Interviewer: The target is bacterial 4-hydroxy-tetrahydrodipicolinate synthase: MNDRLAGIYAASITPVDEDGRVDVPRLLGHLRWLLQRGCHGVAVFGTTGEATSFPVAERRRALEAVVEAGIDPQRLMVGVGCTNRDDTLELARHARGLGVADLLILPPFFYKNVPDEGLYRAFAEVLDGLDDGARLVLYHIPQVSGVPVTFPVIERLRRRDPVRVAGIKDSSGDLGHTLRLIDSFPGLAVFSGSDRHLLDNLRRGGAGVITAGNNLVADWSRRVWDAHRAGRAAEAESWMTKVATVRAILESRPVVSALKAVLAAGRGDPALERVRPPLVELPASAREELLAELDAAGFSYEPADFTAVAD

The starting design is a 66-residue minibinder: DDEIERAIKRLEDRLRDNRRSGGSSSYLESEIEWYIDKLREIREELKNGEATEEDVQKLANALKSF

This is the structural model for those sequences.
């Protein structure tokens, strides 16, 4: 049982500088802030992190800089899934060399409709290339990847290596699927990728969440977590409602651009809005509407909410 | 035992219905098939005394979300 592989994780955005590279100073500030707001960990270079917009060398440079600047690698989960094995292993081994245990891994995603045997072999080759300290978190997001991580594949991987096949992030948006994963694979850390499923996940014995919404409301999600563990069900449900409301507002928009627009406005830092193509920044009118909707729903930032993390 | 047979029947019907509506949820079909296989396995294990009532209840609980 991976009781240490659990918690409130943000699927962190990745700030981009004027040259299209990772903006390491802004990324560091954001990661420190997320941890301070209550995240147990932060996931970098996932879908929300625009991982596919950056070459392998940039992802390595940024991760190395983050760890060298003092972010505890045991509080990082790093996206390493690429379309080919060699790039995946290069990223994974690099993260391992920096002390990161938790590796978020998409299936190879260019070819669709591949057989379960093919997916099993792809993941097995990655496992075979990694040391005993690695913990793979499989990443099921079929509406984006076009390649589901199916129960037969999960079962075969767990039988091959029940220690290193440590978890799964279920971003399908299908609560039933999440609950069946929890019930059917004892010892597998099951994270929901949907903020709205946090309390249901915890109540069934899941691992928690890795979500885009935690870029904004990690403190509220942490209150759900803490209240649940303390047996304060009504409090947990009250905070869950607030989290779910913010998630619903975000998901009616391009989520990465929306998150960056909110953070940029809250921090008074327009540079935080920058994304890489094919993503585009929110137009000014869409940004204004988003901020107004969040405010009407009871979510707005004060400057004190962004107290600078000097550490 | 009769509960297991009813569950298999229900899942087989669900699989058939999904295929008739275009079969667009390929991971759901794979998941249903996986559960049908698990139900068949536990039925055999019960006959052989290798499974407990708790084992059956865990599977039944997972199927409630269908």
């Amino acid at each position: 049982m991976n009781d240490r592989l659990a918690g409130i994780y943000a699927a962190s955005i990745t700030p981009v500088d004027e040259d299209g590279r990772v903006d390491v100073p802004r990324l560091l500030g954001h990661l420190r802030w997320l941890l301070q707001r209550g995240c147990h960990g932060v996931a970098v270079f996932g879908t929300t992190g625009e991982a596919t917009s950056f070459p392998v060398a940039e992802r390595r440079r940024a991760l190395e800089a983050v760890v060298e600047a003092g972010i505890d690698p045991q509080r990082l989960m790093v996206g390493v899934g690429c379309t080919n094995r060699d790039d995946t292993l290069e990223l994974a081994r690099h993260a391992r060399g920096l002390g990161v245990a938790d590796l978020l891994i998409l299936p190879p995603f260019f070819y669709k409709n591949v057989p379960d045997e093919g997916l099993y072999r792809a993941f097995a080759e990655v496992l075979d290339g990694l040391d005993d300290g690695a913990r793979l978190v499989l990443y099921h997001i079929p509406q984006v990847s076009g390649v589901p991580v199916t129960f037969p594949v999960i079962e075969r991987l767990r039988r091959r290596d029940p220690v290193r096949v440590a978890g799964i992030k279920d971003s399908s948006g299908d609560l039933g699927h999440t609950l069946r994963l929890i019930d059917s694979f004892p010892g597998l850390a099951v994270f929901s990728g949907s903020d709205r499923h946090l309390l249901d996940n915890l109540r069934r014995g899941g691992a928690g969440v890795i979500t885009a919404g935690n870029n904004l409301v990690a403190d509220w999600s942490r209150r759900v977590w803490d209240a649940h563990r303390a047996g304060r069900a009504a409090e947990a449900e009250s905070w869950m409602t607030k989290v779910a409301t913010v998630r619903a507002i975000l998901e009616s928009r391009p989520v990465v651009s929306a998150l960056k627009a909110v953070l940029a406005a809250g921090r008074g830092d327009p540079a935080l809005e920058r994304v890489r193509p094919p993503l585009v920044e929110l137009p000014a009118s869409a940004r204004e509407e988003l901020l107004a909707e969040l405010d009407a729903a009871g979510f707005s930032y004060e400057p004190a909410d962004f107290t600078a993390v000097a550490d | 035992d009769d509960e297991i047979e009813r569950a298999i029947k229900r899942l087989e019907d669900r699989l058939r219905d999904n295929r008739r509506s275009g079969g667009s949820s390929s991971y759901l079909e794979s998941e249903i098939e996986w559960y049908i296989d698990k139900l068949r396995e536990i039925r055999e294990e019960l006959k052989n005394g290798e499974a407990t009532e708790e084992d059956v209840q865990k599977l039944a609980n997972a199927l409630k979300s269908f």

Where do they meet?

Designer: The binder's second and third helices cover a mostly helical patch around target F151 and R180. Every residue we name above 100 is the target's, and the rest are the binder's. All structures and effects on binding here come from computation, not experiment.

Interviewer: The first trial is R19→Q/Y35→F. R19, in helix 1, has no steady contact. Y35, in helix 2, packs on F151 and R180 and hydrogen-bonds to S184. What's the verdict?

Designer: Favourable: predicted binding improves, making this the parent sequence. F35 keeps the packing without the hydroxyl, and S65 trades a hydrogen bond to R180 for one to R204. The ring seems to matter more than the S184 bond, though either mutation could explain the gain.

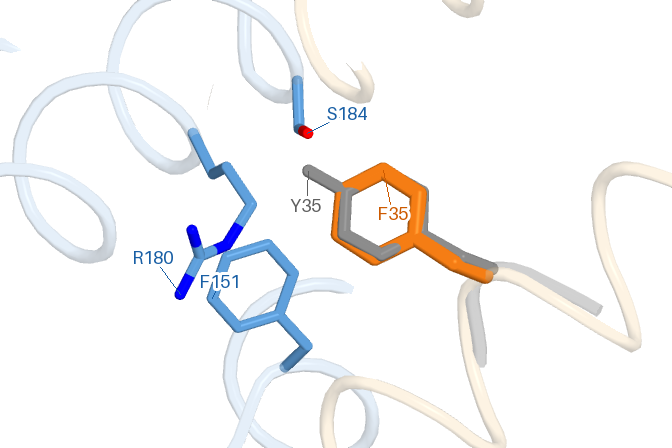
Y35→F beside target F151, R180 and S184, with the old side chain gray, the new one orange and target residues blue. Only one of the repeated predictions is pictured each time, with dashes for its possible hydrogen bonds; the discussion ignores those that don't recur across predictions.

Interviewer: The terminal F66 rests on R180. Claim: F66→P binds better than the parent sequence. Agree?

Designer: Disagree; it's predicted to bind worse. Proline touches G176 and makes a backbone hydrogen bond to R180, but S65 loses those same contacts. The arginine probably benefits from an aromatic cover.

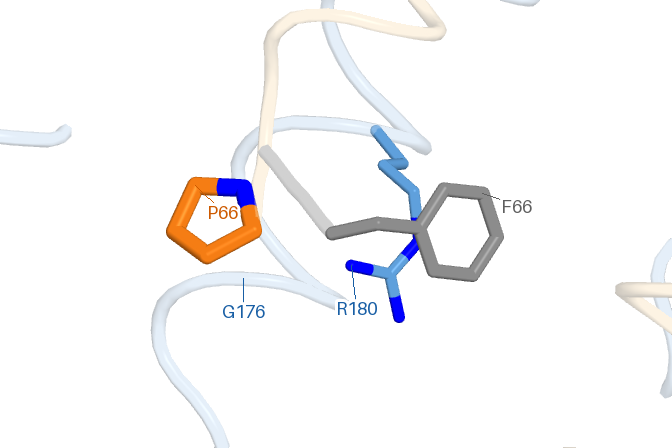
F66→P with target G176 and R180.

Interviewer: Both phenylalanines touch R180, and F35 also meets F151. Does F35→W/F66→L help or hurt?

Designer: It hurts badly in the prediction. Both replacements reach R180, but W35 misses F151, Y27 leaves H177 and S65 loses its packing. Tryptophan may be too bulky, though leucine could share the blame.

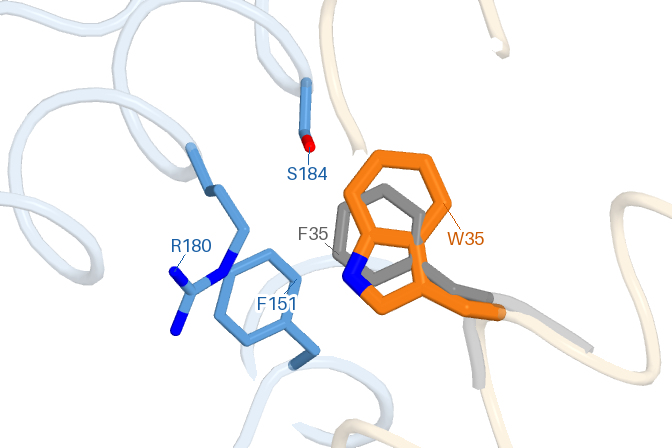
F35→W with target F151, R180 and S184.

Interviewer: In helix 2, Y27 lies against H140, P142, P148 and H177, while E31 packs on F151 and R180 and forms a salt bridge with the latter. Does Y27→F/E31→K weaken binding?

Designer: Yes, the predicted loss is large, with no reliable placement for the binder. Lysine beside R180 plausibly turns attraction into repulsion, but the missing tyrosine hydroxyl may matter too.

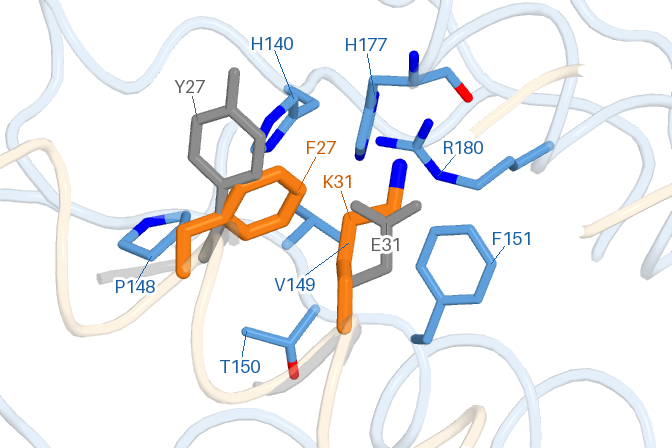
Y27→F/E31→K laid onto the earlier pose, near target H140, P148, F151, H177 and R180.

Interviewer: What about E31→Q/F35→M, changing two residues that touch F151 and R180?

Designer: Unfavourable, with much weaker predicted binding. Q31 hydrogen-bonds to H177 and R180 but cannot form a salt bridge, and M35 makes no lasting contact. Binder R14 also comes near the like-charged R180. Both the charge and the ring may be missed.

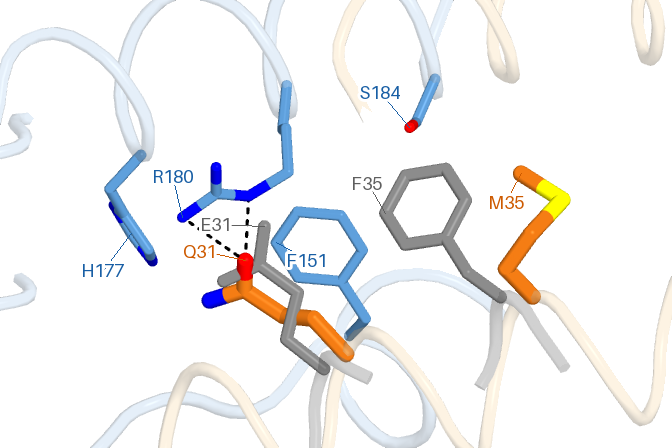
E31→Q/F35→M with target F151, H177, R180 and S184.

Interviewer: A62, in helix 3, only grazes R180, D183 and S184. Would you agree that A62→H binds better?

Designer: No, it's predicted to bind worse. Histidine packs on D183 and hydrogen-bonds to its backbone, but S65 loses its packing on G176 and R180. The larger ring may nudge the helix end aside.

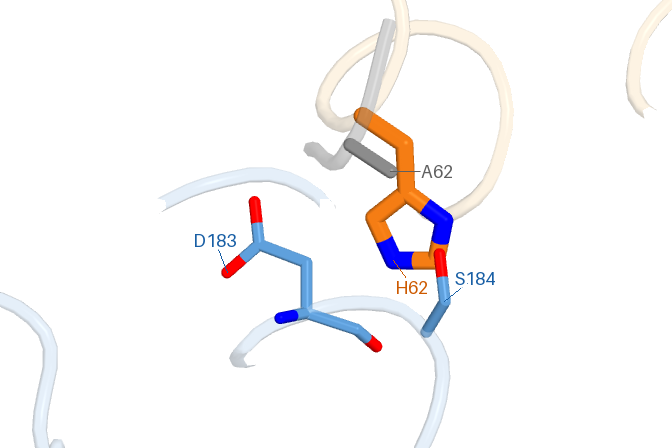
A62→H with target D183 and S184.

Interviewer: Back to the pair facing F151 and R180. Does E31→F/F35→L help or hurt?

Designer: It hurts greatly in the model, and the pose is too uncertain for reading contacts. Hydrophobic bulk apparently cannot replace the acid and ring together.

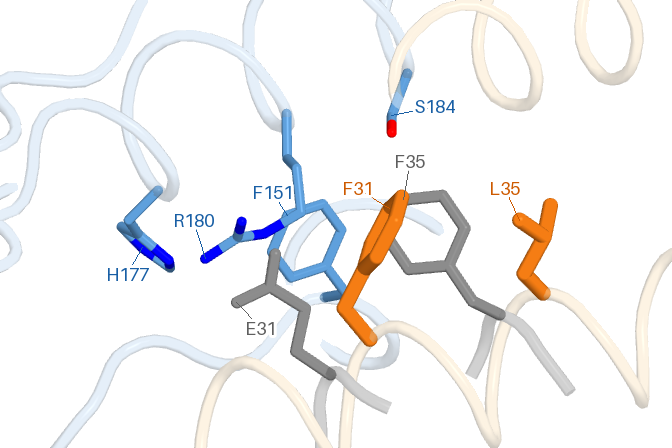
E31→F/F35→L with target F151, H177, R180 and S184.

Interviewer: D37, in helix 2, has no steady partner. Does D37→R weaken binding?

Designer: No, predicted binding looks unaffected, so the parent sequence stays. R37 forms a salt bridge with E155, while S65 loses its bond to R204. E155 already pairs with K38, so a second partner may add little.

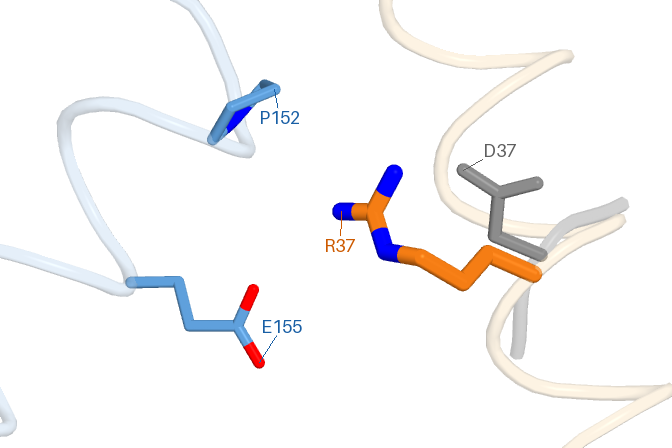
D37→R with target P152 and E155.

Interviewer: What's the verdict on A62→T, where alanine just brushes R180, D183 and S184?

Designer: Favourable: computed binding improves, and this becomes the parent sequence. T62 packs on R180 and D183 and hydrogen-bonds to D183. S65 switches its hydrogen bond from R204 to R180, losing its packing on R180 but staying against G176. Threonine seems to fill a space too tight for histidine.

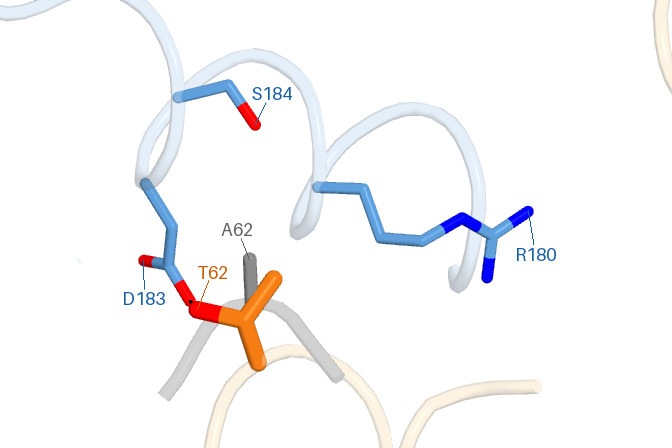
A62→T with target R180, D183 and S184.

Interviewer: Y27 sits among the target's histidines and prolines, and F66 on R180. Claim: Y27→Q/F66→Y is a better binder.

Designer: Disagree; it's expected to bind worse. Q27 keeps only P148, and E31 loses its packing on R180, although Y66 still touches that arginine. Losing the broad ring at 27 is the likelier cause, but it isn't isolated.

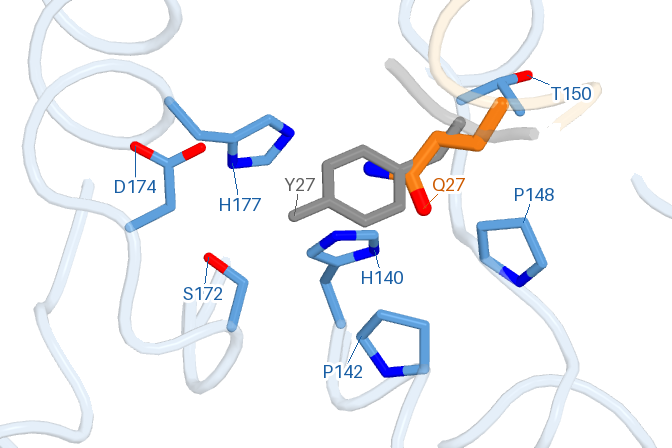
Y27→Q with target H140, P142, P148 and H177.

Interviewer: In helix 3, A60 has no steady contact, while S65 touches G176 and hydrogen-bonds to R180. Does A60→L/S65→T help or hurt?

Designer: It helps predicted binding, and both mutations join the parent sequence. T65 keeps serine's contacts and adds packing on L179, probably through its extra methyl. L60 stays off the target but might stabilise the helix, so the credit can't be assigned.

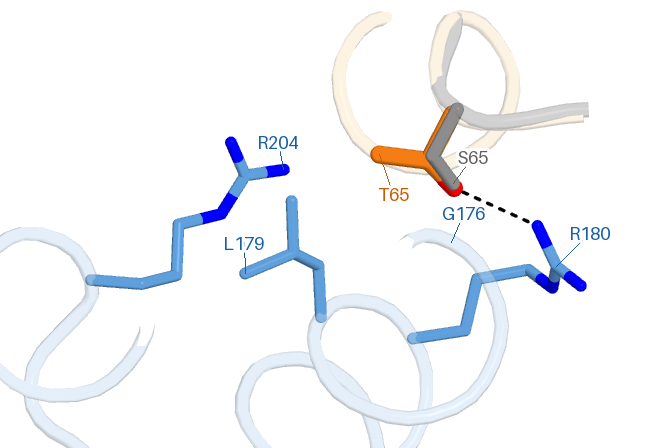
S65→T with target G176, L179, R180 and R204.

Interviewer: In helix 2, L28 scarcely reaches R180, and I42 has no steady target contact. Does L28→K/I42→L weaken binding?

Designer: Yes, sharply, by the prediction. Neither new residue engages the target, yet Y27 loses H140, P142 and H177. Y27 and E31 now meet T150, and S30 hydrogen-bonds to D116, suggesting that the helix has shifted.

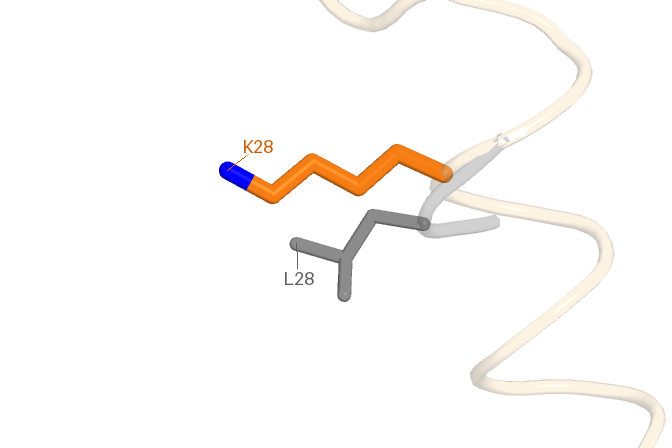
L28→K, with the old binder laid onto the new pose and no target residue close enough to draw.

Interviewer: And the verdict on D37→R/I42→L, both at positions without steady contacts?

Designer: Neutral. Predicted binding is about unchanged, and neither mutation is kept. Neither engages the target, so the R37 salt bridge looks unreliable. Tolerance of L42 here points to K28 as the previous trial's problem.

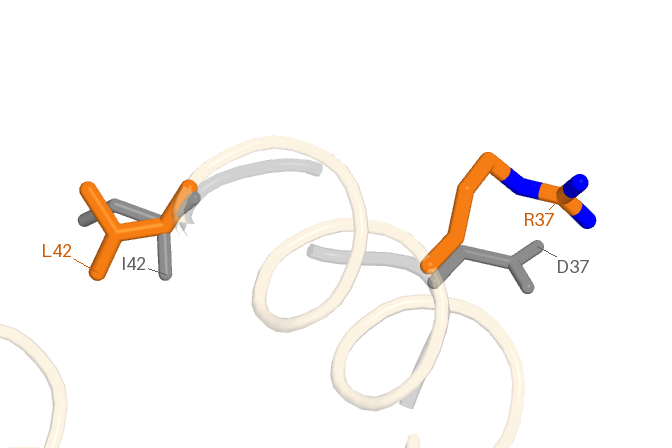
D37→R/I42→L, with no target residue close enough to draw.

Interviewer: D1, at the binder's tip, also lacks a partner. Would you say D1→N/D37→R beats the parent sequence?

Designer: No, it's about equal in the model. N1 stays free, and R37 pairs with E155 again without evident benefit.

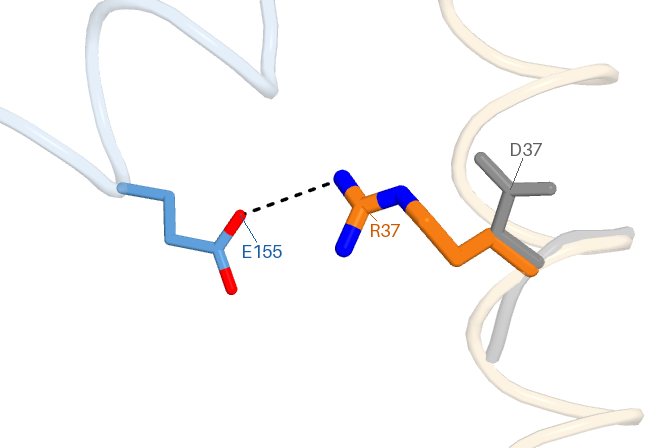
D37→R with target E155.

Interviewer: Neither D1 nor R40, in helix 2, holds the target. Does D1→N/R40→K help or hurt?

Designer: Neither, as predicted binding goes, so the parent sequence stands. These modest changes create no contacts.

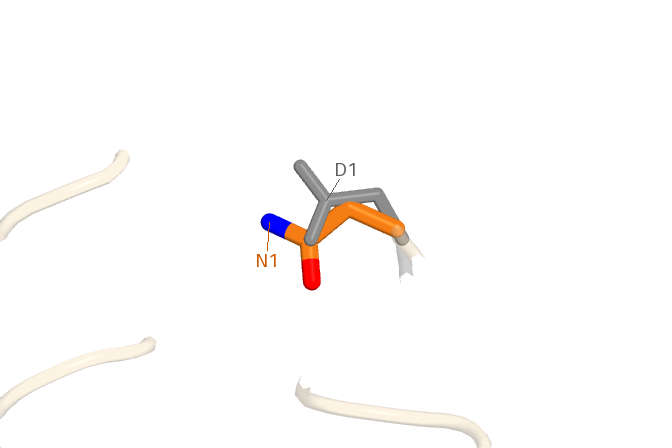
D1→N, with no target residue close enough to draw.

Interviewer: Does L28→K alone, replacing that light touch on R180, weaken binding?

Designer: Yes, the predicted drop is large. K28 makes no steady contact, and Y27 again slips from its histidines toward T150, so this mutation suffices. Leucine may support the binder's own packing, or lysine may be repelled by R180; the contacts don't settle which.

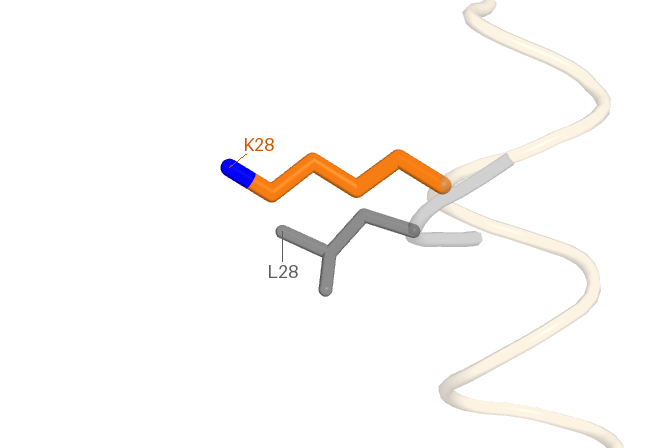
L28→K alone, with the old binder laid onto the new pose and no target residue near enough to show.

Interviewer: Which design is best overall?

Designer: The one carrying R19→Q/Y35→F/A60→L/A62→T/S65→T: DDEIERAIKRLEDRLRDNQRSGGSSSYLESEIEWFIDKLREIREELKNGEATEEDVQKLLNTLKTF

It is predicted to bind far better than the start, with a confidently modelled interface.

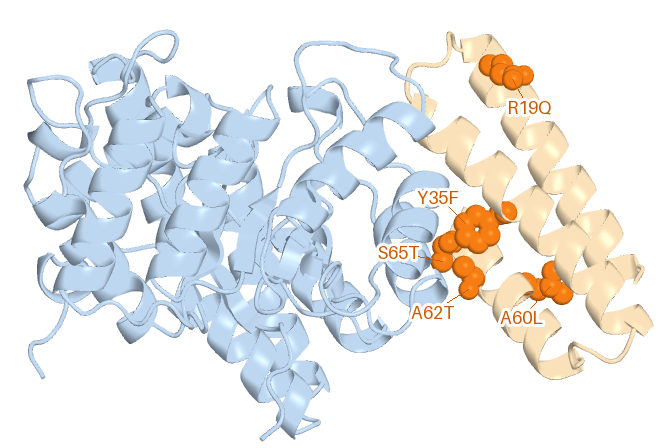
The final complex, with the target pale blue, the binder pale orange and side chains that differ from the start as orange spheres.

Interviewer: What does this target want from a binder?

Designer: The predictions favor surrounding R180 with an acid at 31, phenylalanines at 35 and 66, and small threonines at 62 and 65 that also reach D183 and L179. They favor keeping Y27 against the histidines and prolines, with leucine beside it at 28. W34, never varied, spans F151, P152, E155, S184 and F185, while S30 meets T150 and K38 pairs with E155.

They argue against lysine at 28, histidine at 62 and proline at 66. Giving up the acid at 31 or the ring at 27, or putting tryptophan or a non-aromatic residue at 35, also looks costly, though those changes only come in pairs. An extra positive charge near E155 brings no predicted gain.